Scientist: The target is the ferredoxin subunit of a toluene monooxygenase system from Pseudomonadota: MFTKVCDESEPREGKYEVVAVNRTLMLVVWPSGGRPRAFQGMCPHAREPLADARFDGRTLTCAHHDWEFDSDGGCIKGKRCTLAEYPLKIENGEVLIDTDGVSANYLS

The starting nanobody, numbered sequentially along its chain, is: EVQLVESGGGVVQPGGSLRLSCAASGFTLSKYIMYWYRQAAGIERELIASIFPKGYKYYVKSVKGRFTISRDNSENTMYLQMNSLRAEDTGLYYCAKDEIPASVISDGPDYDYIYWGQGTLVTVSS

The predicted pose of the binder on its target:
């Protein structure tokens, strides 16, 4: 089920927004030259929010352990893993995310 | 036994302020992700704010800039400072505790279980 998380005007190219559906924390990441995409908001390494991460428009860097993720959510510094991606669409001036059937990735 | 007791609700005019408290017992509040939810009549409970053990605070857009979540670990108490209140903020406000400590990487059951307080009523009316 697609749920509104923010207005279309809130995400900006080269930046990310922290959003949630219930207690599921997510990032809306807009890489430079790309499009807005929704990724899990928790680090796969630990149960720590990515919400304080640095983003330079290409690489998302976790503030807690300096793990790095590319614009597709792939881990490029740390252990091999990926940020789970949620379906995102923009309709009628709204950003909508569907969290059904997608679980966050955690290393075990 | 885990208990969460909310207080500080009441009737307030638009533009006014209230401070809600959530006294926790049976666990160390700062080891868990803690939440404030609210429920307006005829609507499902909605998350409005979270505080994480390391101090990160999340707010939904509709309250960001007006509400502040905080805690006092020596009193094992969480707070919600609500400023610039609007009629749409009327509802029953719950504090809530995540079942699992944030420091645990669990491969067990999901995180759907939340412990709830009884709620405190906030009415914003002219």

Colleague: All the structures and binding effects here are computed, with nothing measured in an experiment.

Scientist: The first step is Y56D. The binder's Y56, in CDR2, rests against target P49 and A51. Is the change predicted to help or hurt?

Colleague: It hurts, and the model cannot place the variant reliably. A short, charged aspartate probably makes a poor cover for that nonpolar patch. The starting design remains the baseline.

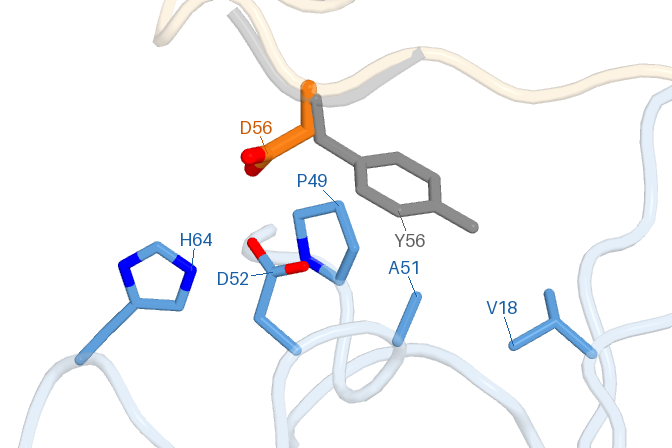
Y56D laid onto the baseline pose near target P49 and A51, with the old side chain gray, the new one orange and target residues blue. Each close-up shows one of several predicted models, with close polar atoms joined by dashes; the text counts only contacts that most of the models share.

Scientist: In the binder's CDR3, I114 lies against target R23. Is binding lost with I114L?

Colleague: Yes, predicted binding declines, and the docking becomes uncertain. Leucine is about as large and hydrophobic as isoleucine, so the fit may depend on where the side chain branches.

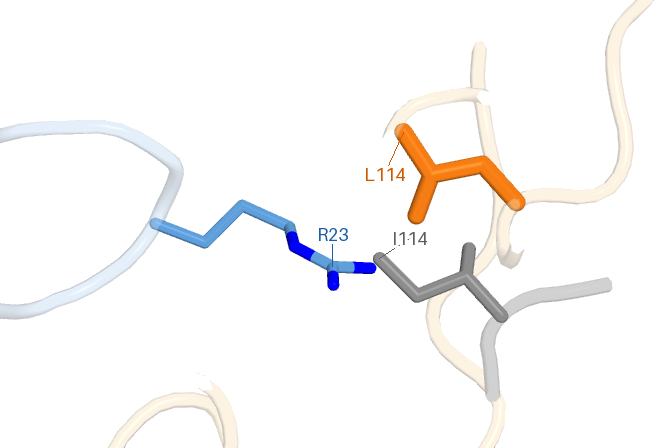
The binder's I114L beside target R23.

Scientist: Binder Y35, in CDR1, also contacts target R23. Does the Y35D variant still hold on as well as before?

Colleague: No, it is predicted to hold on far less well, with no dependable bound arrangement. Although aspartate can pair with arginine, this position seems to need the ring's reach and broad face.

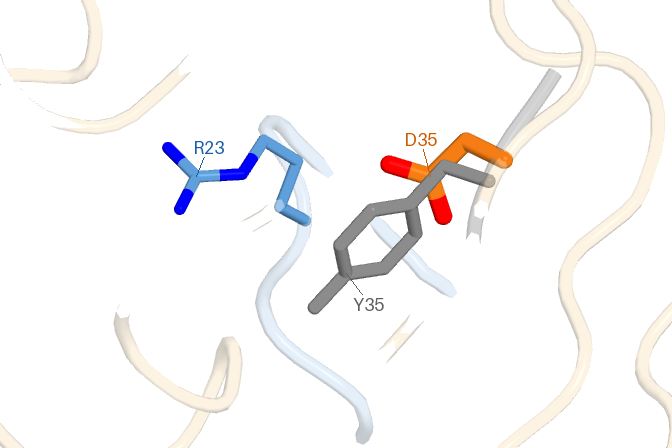
The binder's Y35D beside target R23.

Scientist: Assume P109G is introduced in CDR3, where the proline has no lasting target contact. Is binding predicted to drop?

Colleague: No, it's predicted to rise, and P109G joins the baseline. The glycine only grazes target S103, so the benefit may come from freeing the loop from proline's rigid backbone.

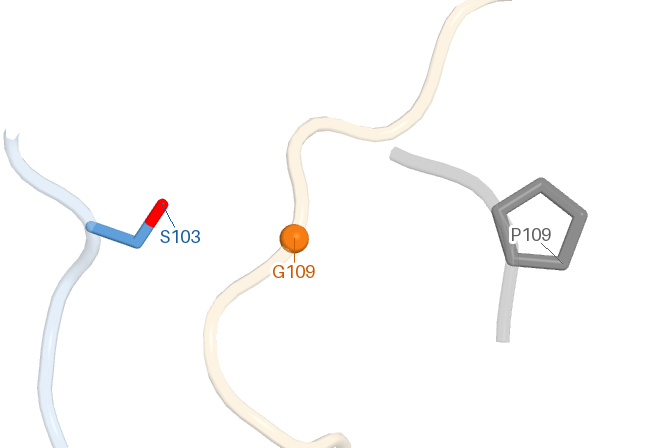
P109G near target S103, with the old binder laid onto the new pose.

Scientist: Binder G108 now makes a backbone hydrogen bond to target S103, and binder Y111 brushes target R23 and R47. Does G108D+Y111D, in CDR3, help or hurt?

Colleague: Neither, by prediction, so the baseline stands. Neither aspartate keeps a target contact. Binder D98 loses its salt bridge to target R23, while binder Y37 gains a hydrogen bond to that arginine and binder D112 a salt bridge to target R47. These exchanges may cancel out.

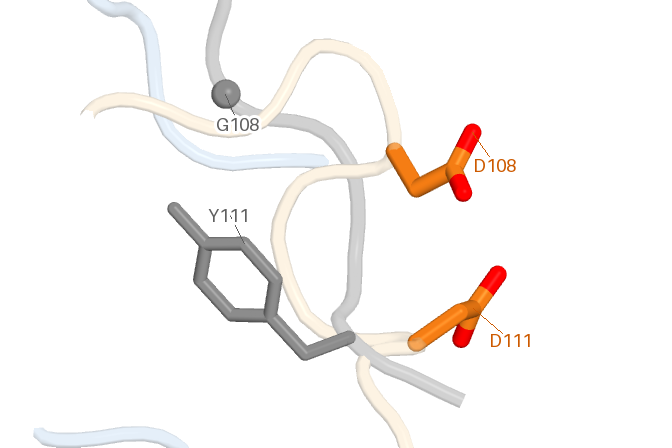
G108D+Y111D, with the old binder laid onto the new pose.

Scientist: In CDR2, F52 sits on target M42 and P49, while CDR3's D112 has no regular partner on the target. Is binding lost with F52Y+D112A?

Colleague: No, predicted binding improves, and both changes enter the baseline. Binder Y52 covers the same residues, A112 stays out of contact, and binder K54 loses its salt bridge to target E48. The contacts don't explain the gain, and neither change can take the credit alone.

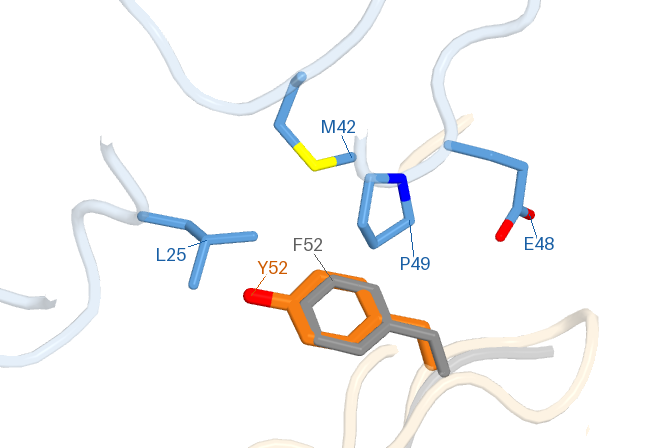
The binder's F52Y among target L25, M42, E48 and P49.

Scientist: The binder's own S103, in CDR3, just reaches target R47. Does the S103D variant hold on as well?

Colleague: Yes, about as well in the model, and the change isn't kept. The aspartate forms no lasting contact, which may be why its charge adds nothing. Binder K54 regains its salt bridge to target E48.

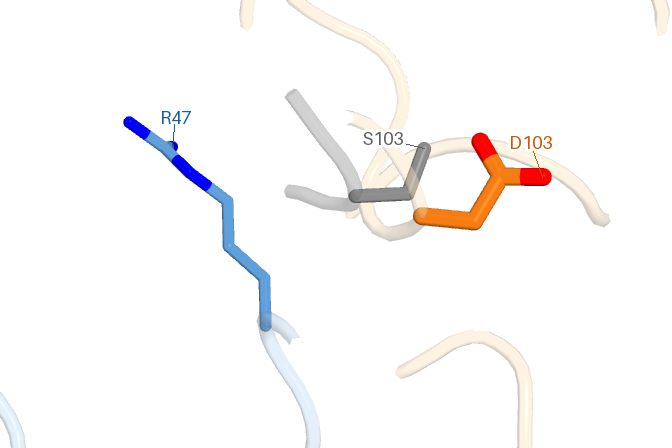
The binder's S103D near target R47.

Scientist: Binder Y52 covers target M42 and P49, and CDR3's D107 skims target S103 and A104. With Y52D+D107I, is binding predicted to drop?

Colleague: Yes, sharply, and no trustworthy pose emerges. Putting a charge in place of a ring on nonpolar surface is a plausible cause, though this step doesn't separate the two changes.

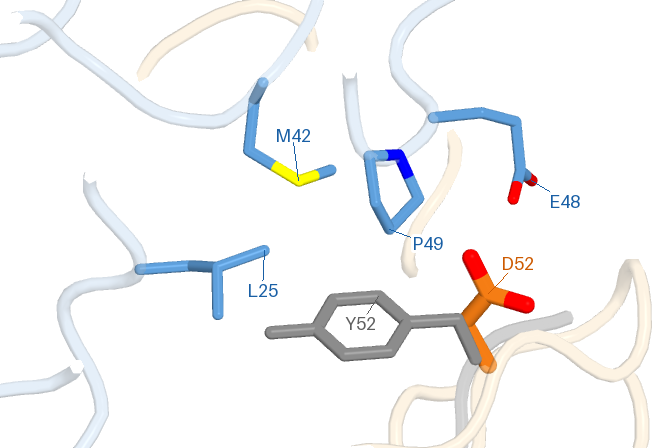
The binder's Y52D laid onto the baseline pose near target L25, M42, E48 and P49.

Scientist: In the baseline, CDR2's K54 leans on target E48. Does K54R help or hurt?

Colleague: Neither, as predicted, so lysine stays. Arginine keeps the contact and adds a salt bridge to that glutamate. The attraction may do little more than repay the cost of drawing both charges out of water.

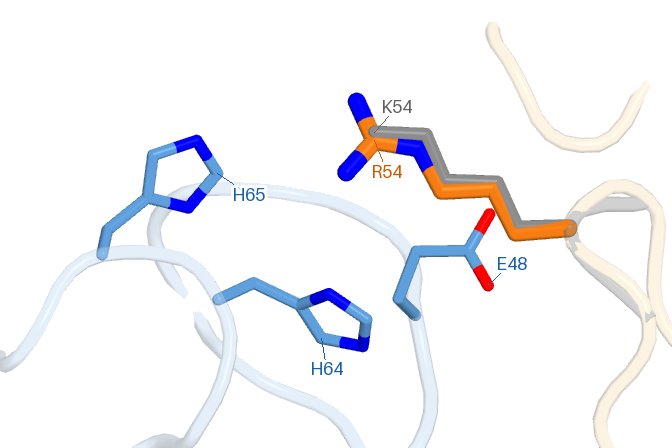
The binder's K54R near target E48, H64 and H65.

Scientist: Binder Y35 meets target R23, and binder Y56 meets target P49 and A51. Is binding lost with Y35K+Y56K?

Colleague: Yes, computed binding declines steeply, and the binder's placement is uncertain. One lysine could repel the arginine and the other could suit the nonpolar patch poorly, but their shares of the loss are unknown.

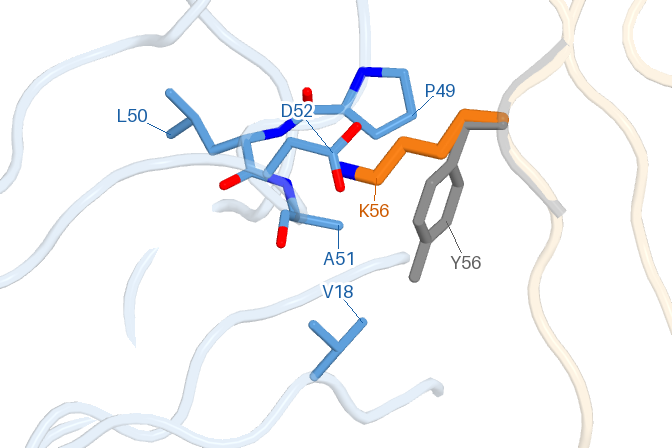
The binder's Y56K laid onto the baseline pose near target V18, P49 and A51.

Scientist: In CDR3, G108 now lightly contacts target S103, as Y111 does target R23. Does the G108S+Y111L variant hold on as well as before?

Colleague: Yes, predicted binding is about equal, and the baseline stays. The serine has no persistent contact, the leucine still grazes target R23, and binder D110 settles against target S103. This stretch of loop appears tolerant.

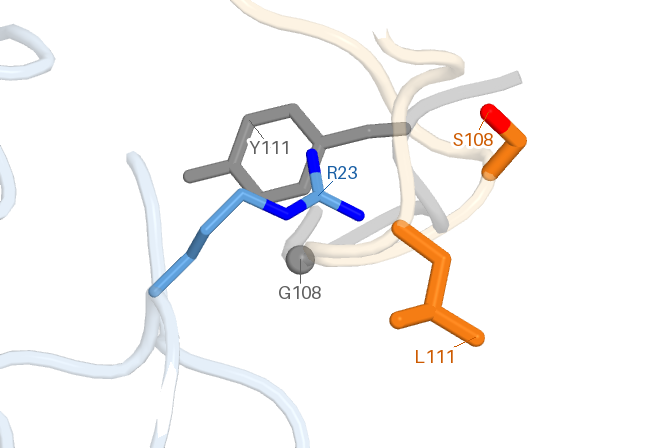
G108S+Y111L near target R23, with the old binder laid onto the new pose.

Scientist: Suppose Y35Q+G108L replaces the binder's ring against target R23 and its glycine grazing target S103. Is binding predicted to drop?

Colleague: Yes, by a lot. The binder shifts, its Q35 only brushes target R23, and its L108 finds no stable contact. Binder Y37 also loses a hydrogen bond to target N22. Losing the ring is a likely contributor, given Y35D, but the leucine may matter too.

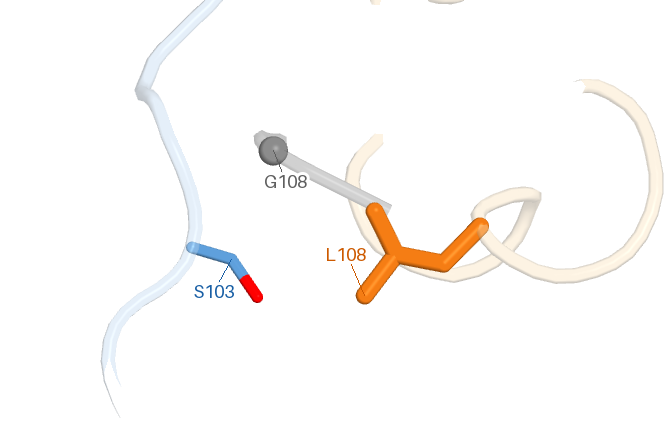
G108L near target S103, with the old binder laid onto the new pose.

Scientist: CDR3's D98 forms a salt bridge with target R23. Does D98S help or hurt?

Colleague: It hurts predicted binding badly, leaving no reliable model of the complex. Serine is shorter and neutral, and an arginine flanked by binder side chains probably needs an opposite charge close by.

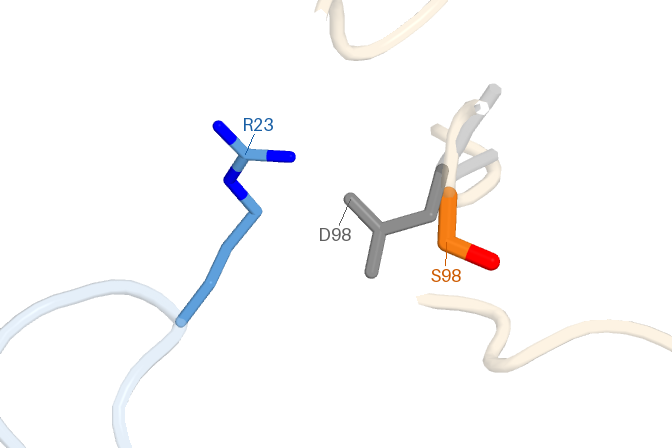
The binder's D98S laid onto the baseline pose beside target R23.

Scientist: Return to binder Y52, over target M42 and P49. Is binding lost with Y52G?

Colleague: Yes, predicted binding falls a long way, and the model settles on no convincing pose. With no side chain, glycine presumably leaves that patch uncovered and may loosen CDR2.

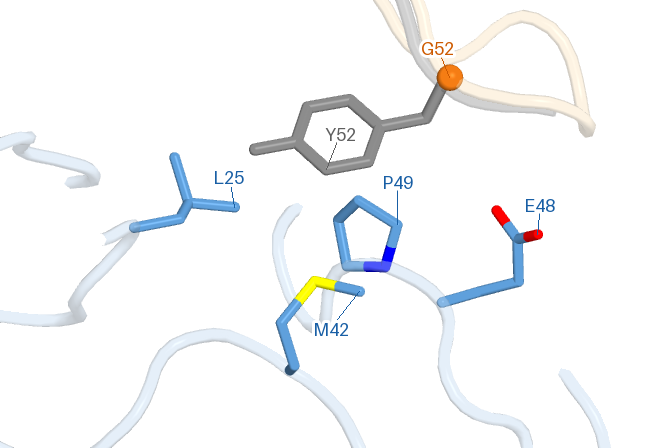
The binder's Y52G laid onto the baseline pose near target L25, M42, E48 and P49.

Scientist: Y52R swaps that same ring on target M42 and P49 for a long side chain. Does this variant hold on as well as the baseline?

Colleague: No, it is expected to hold on far less well, and its docking is unresolved. Length and a positive charge near target E48 apparently cannot replace a flat aromatic surface.

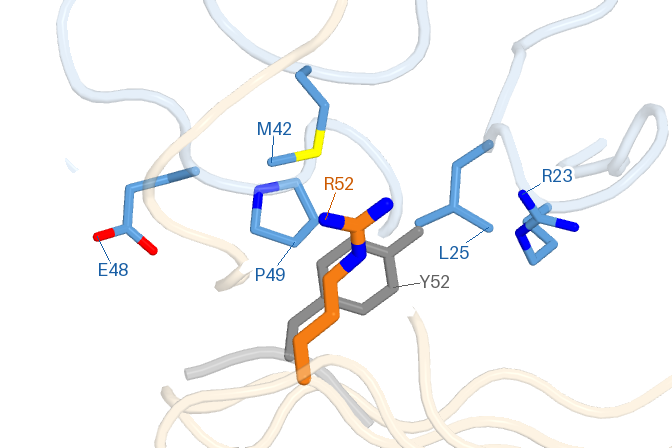
The binder's Y52R among target R23, L25, M42, E48 and P49.

Scientist: CDR2's Y58 lies across target strand residues V18, V19, A20 and L25, and hydrogen bonds to the backbone of A20. Assume Y58N is introduced. Is binding predicted to drop?

Colleague: Yes, heavily. Asparagine keeps only faint contact with target A20 and L25. Binder L47 picks up target R23, while binder Y37 loses its hydrogen bond to target N22. Asparagine seems too short to cover the strands or reach that backbone.

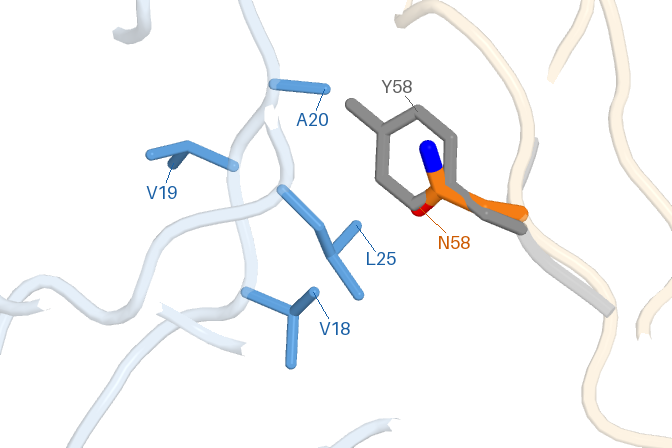
The binder's Y58N beside target V18, V19, A20 and L25.

Scientist: Binder S103 grazes target R47, and binder D107 grazes target S103 and A104. Does S103Y+D107Y help or hurt?

Colleague: Neither, in the prediction, so the pair is not carried forward. Neither tyrosine stays in contact, suggesting that rings here have little to rest on. The salt bridge from binder K54 to target E48 returns, again without a net gain.

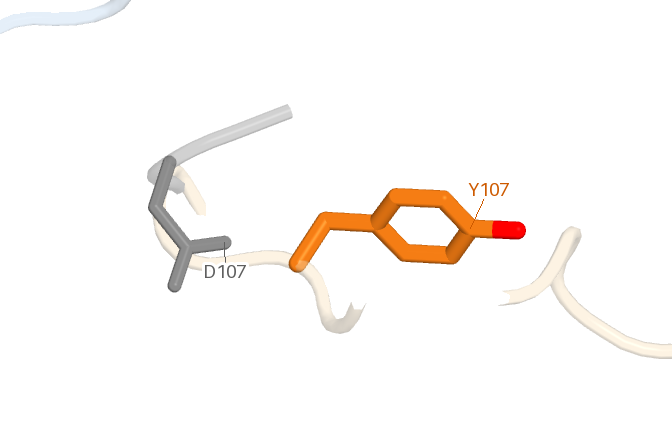
D107Y, with the old binder laid onto the new pose.

Scientist: CDR3's A112 has no sustained target contact. Is binding lost with A112G?

Colleague: No, there is a large predicted gain, and this becomes the baseline. The glycine's backbone hydrogen bonds to target R23. Binder Y52 also reaches target L25, and binder D107 hydrogen bonds to the backbone of target Y106. Glycine probably permits a loop shape that is harder for alanine or aspartate to adopt.

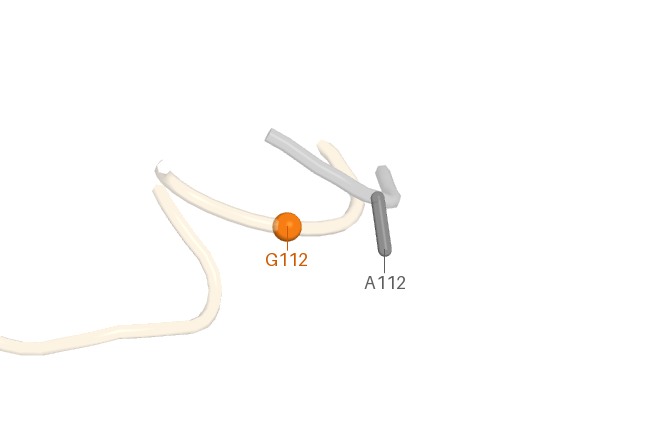
A close-up of the binder's A112G.

Scientist: Binder Y56 still rests on target P49 and A51. Does the Y56I variant hold on as well as before?

Colleague: No, its predicted hold is much weaker. Isoleucine keeps target P49 but trades A51 for H64. Binder L47 loses target N22, binder I105 loses target Y106, and binder Y58 loses its hydrogen bond to target A20. Hydrophobicity alone seems insufficient, and the ring may help seat the whole interface.

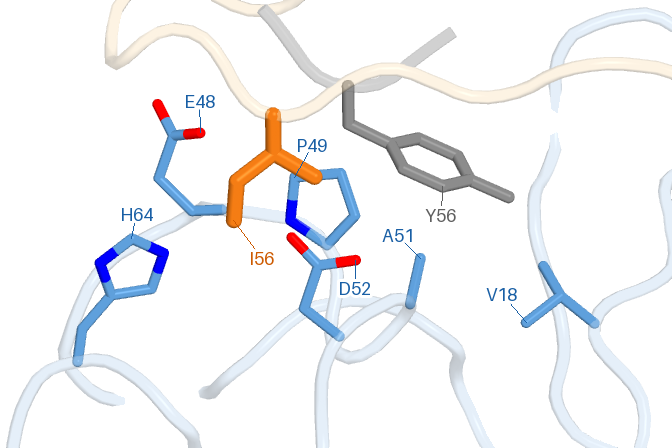
The binder's Y56I near target P49, A51 and H64.

Scientist: Which design comes out best overall?

Colleague: The one carrying F52Y+P109G+D112G relative to the start, with position 112 passing through alanine. It is predicted to bind far better than the starting design, and its interface is modelled with confidence: EVQLVESGGGVVQPGGSLRLSCAASGFTLSKYIMYWYRQAAGIERELIASIYPKGYKYYVKSVKGRFTISRDNSENTMYLQMNSLRAEDTGLYYCAKDEIPASVISDGGDYGYIYWGQGTLVTVSS

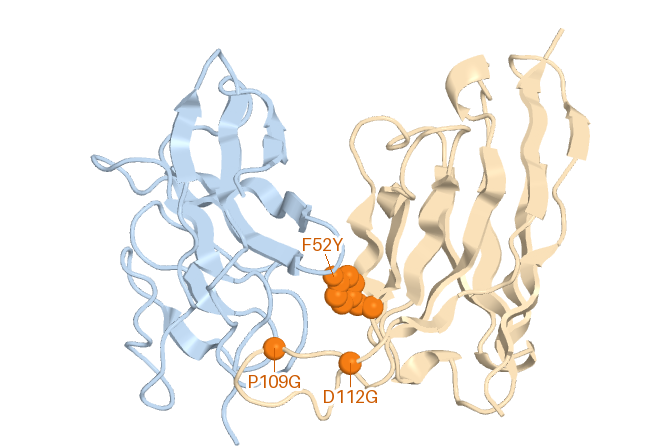
The final complex, with the target pale blue, the binder pale orange and the side chains that differ from the start as orange spheres.

Scientist: So what does this target want from a binder?

Colleague: The predictions favor surrounding target R23 with the binder's Y35 ring, the branched shape of I114, the negative charge of D98 and the backbone of G112. Placement matters, since aspartate serves at binder position 98 and is very costly at 35.

They also favor aromatic side chains in CDR2: Y52 over target L25, M42 and P49, Y56 over target P49 and A51, and Y58 across the target's strands, hydrogen bonded to the backbone of A20. In the framework, binder L47 contacts target N22 and binder K61 pairs with target D7 and E10, though neither position is varied here.

In CDR3, glycines at 109 and 112 are favored, probably because they let the loop fit against target R23, A104 and Y106. The substitutions at binder positions 54, 103 and 111 appear in variants with little predicted change, so an extra charge or ring is no automatic gain. What the predictions argue against is removing the binder's charge at 98, reshaping its I114, or trading its rings at 35, 52, 56 and 58 for small, charged or aliphatic side chains.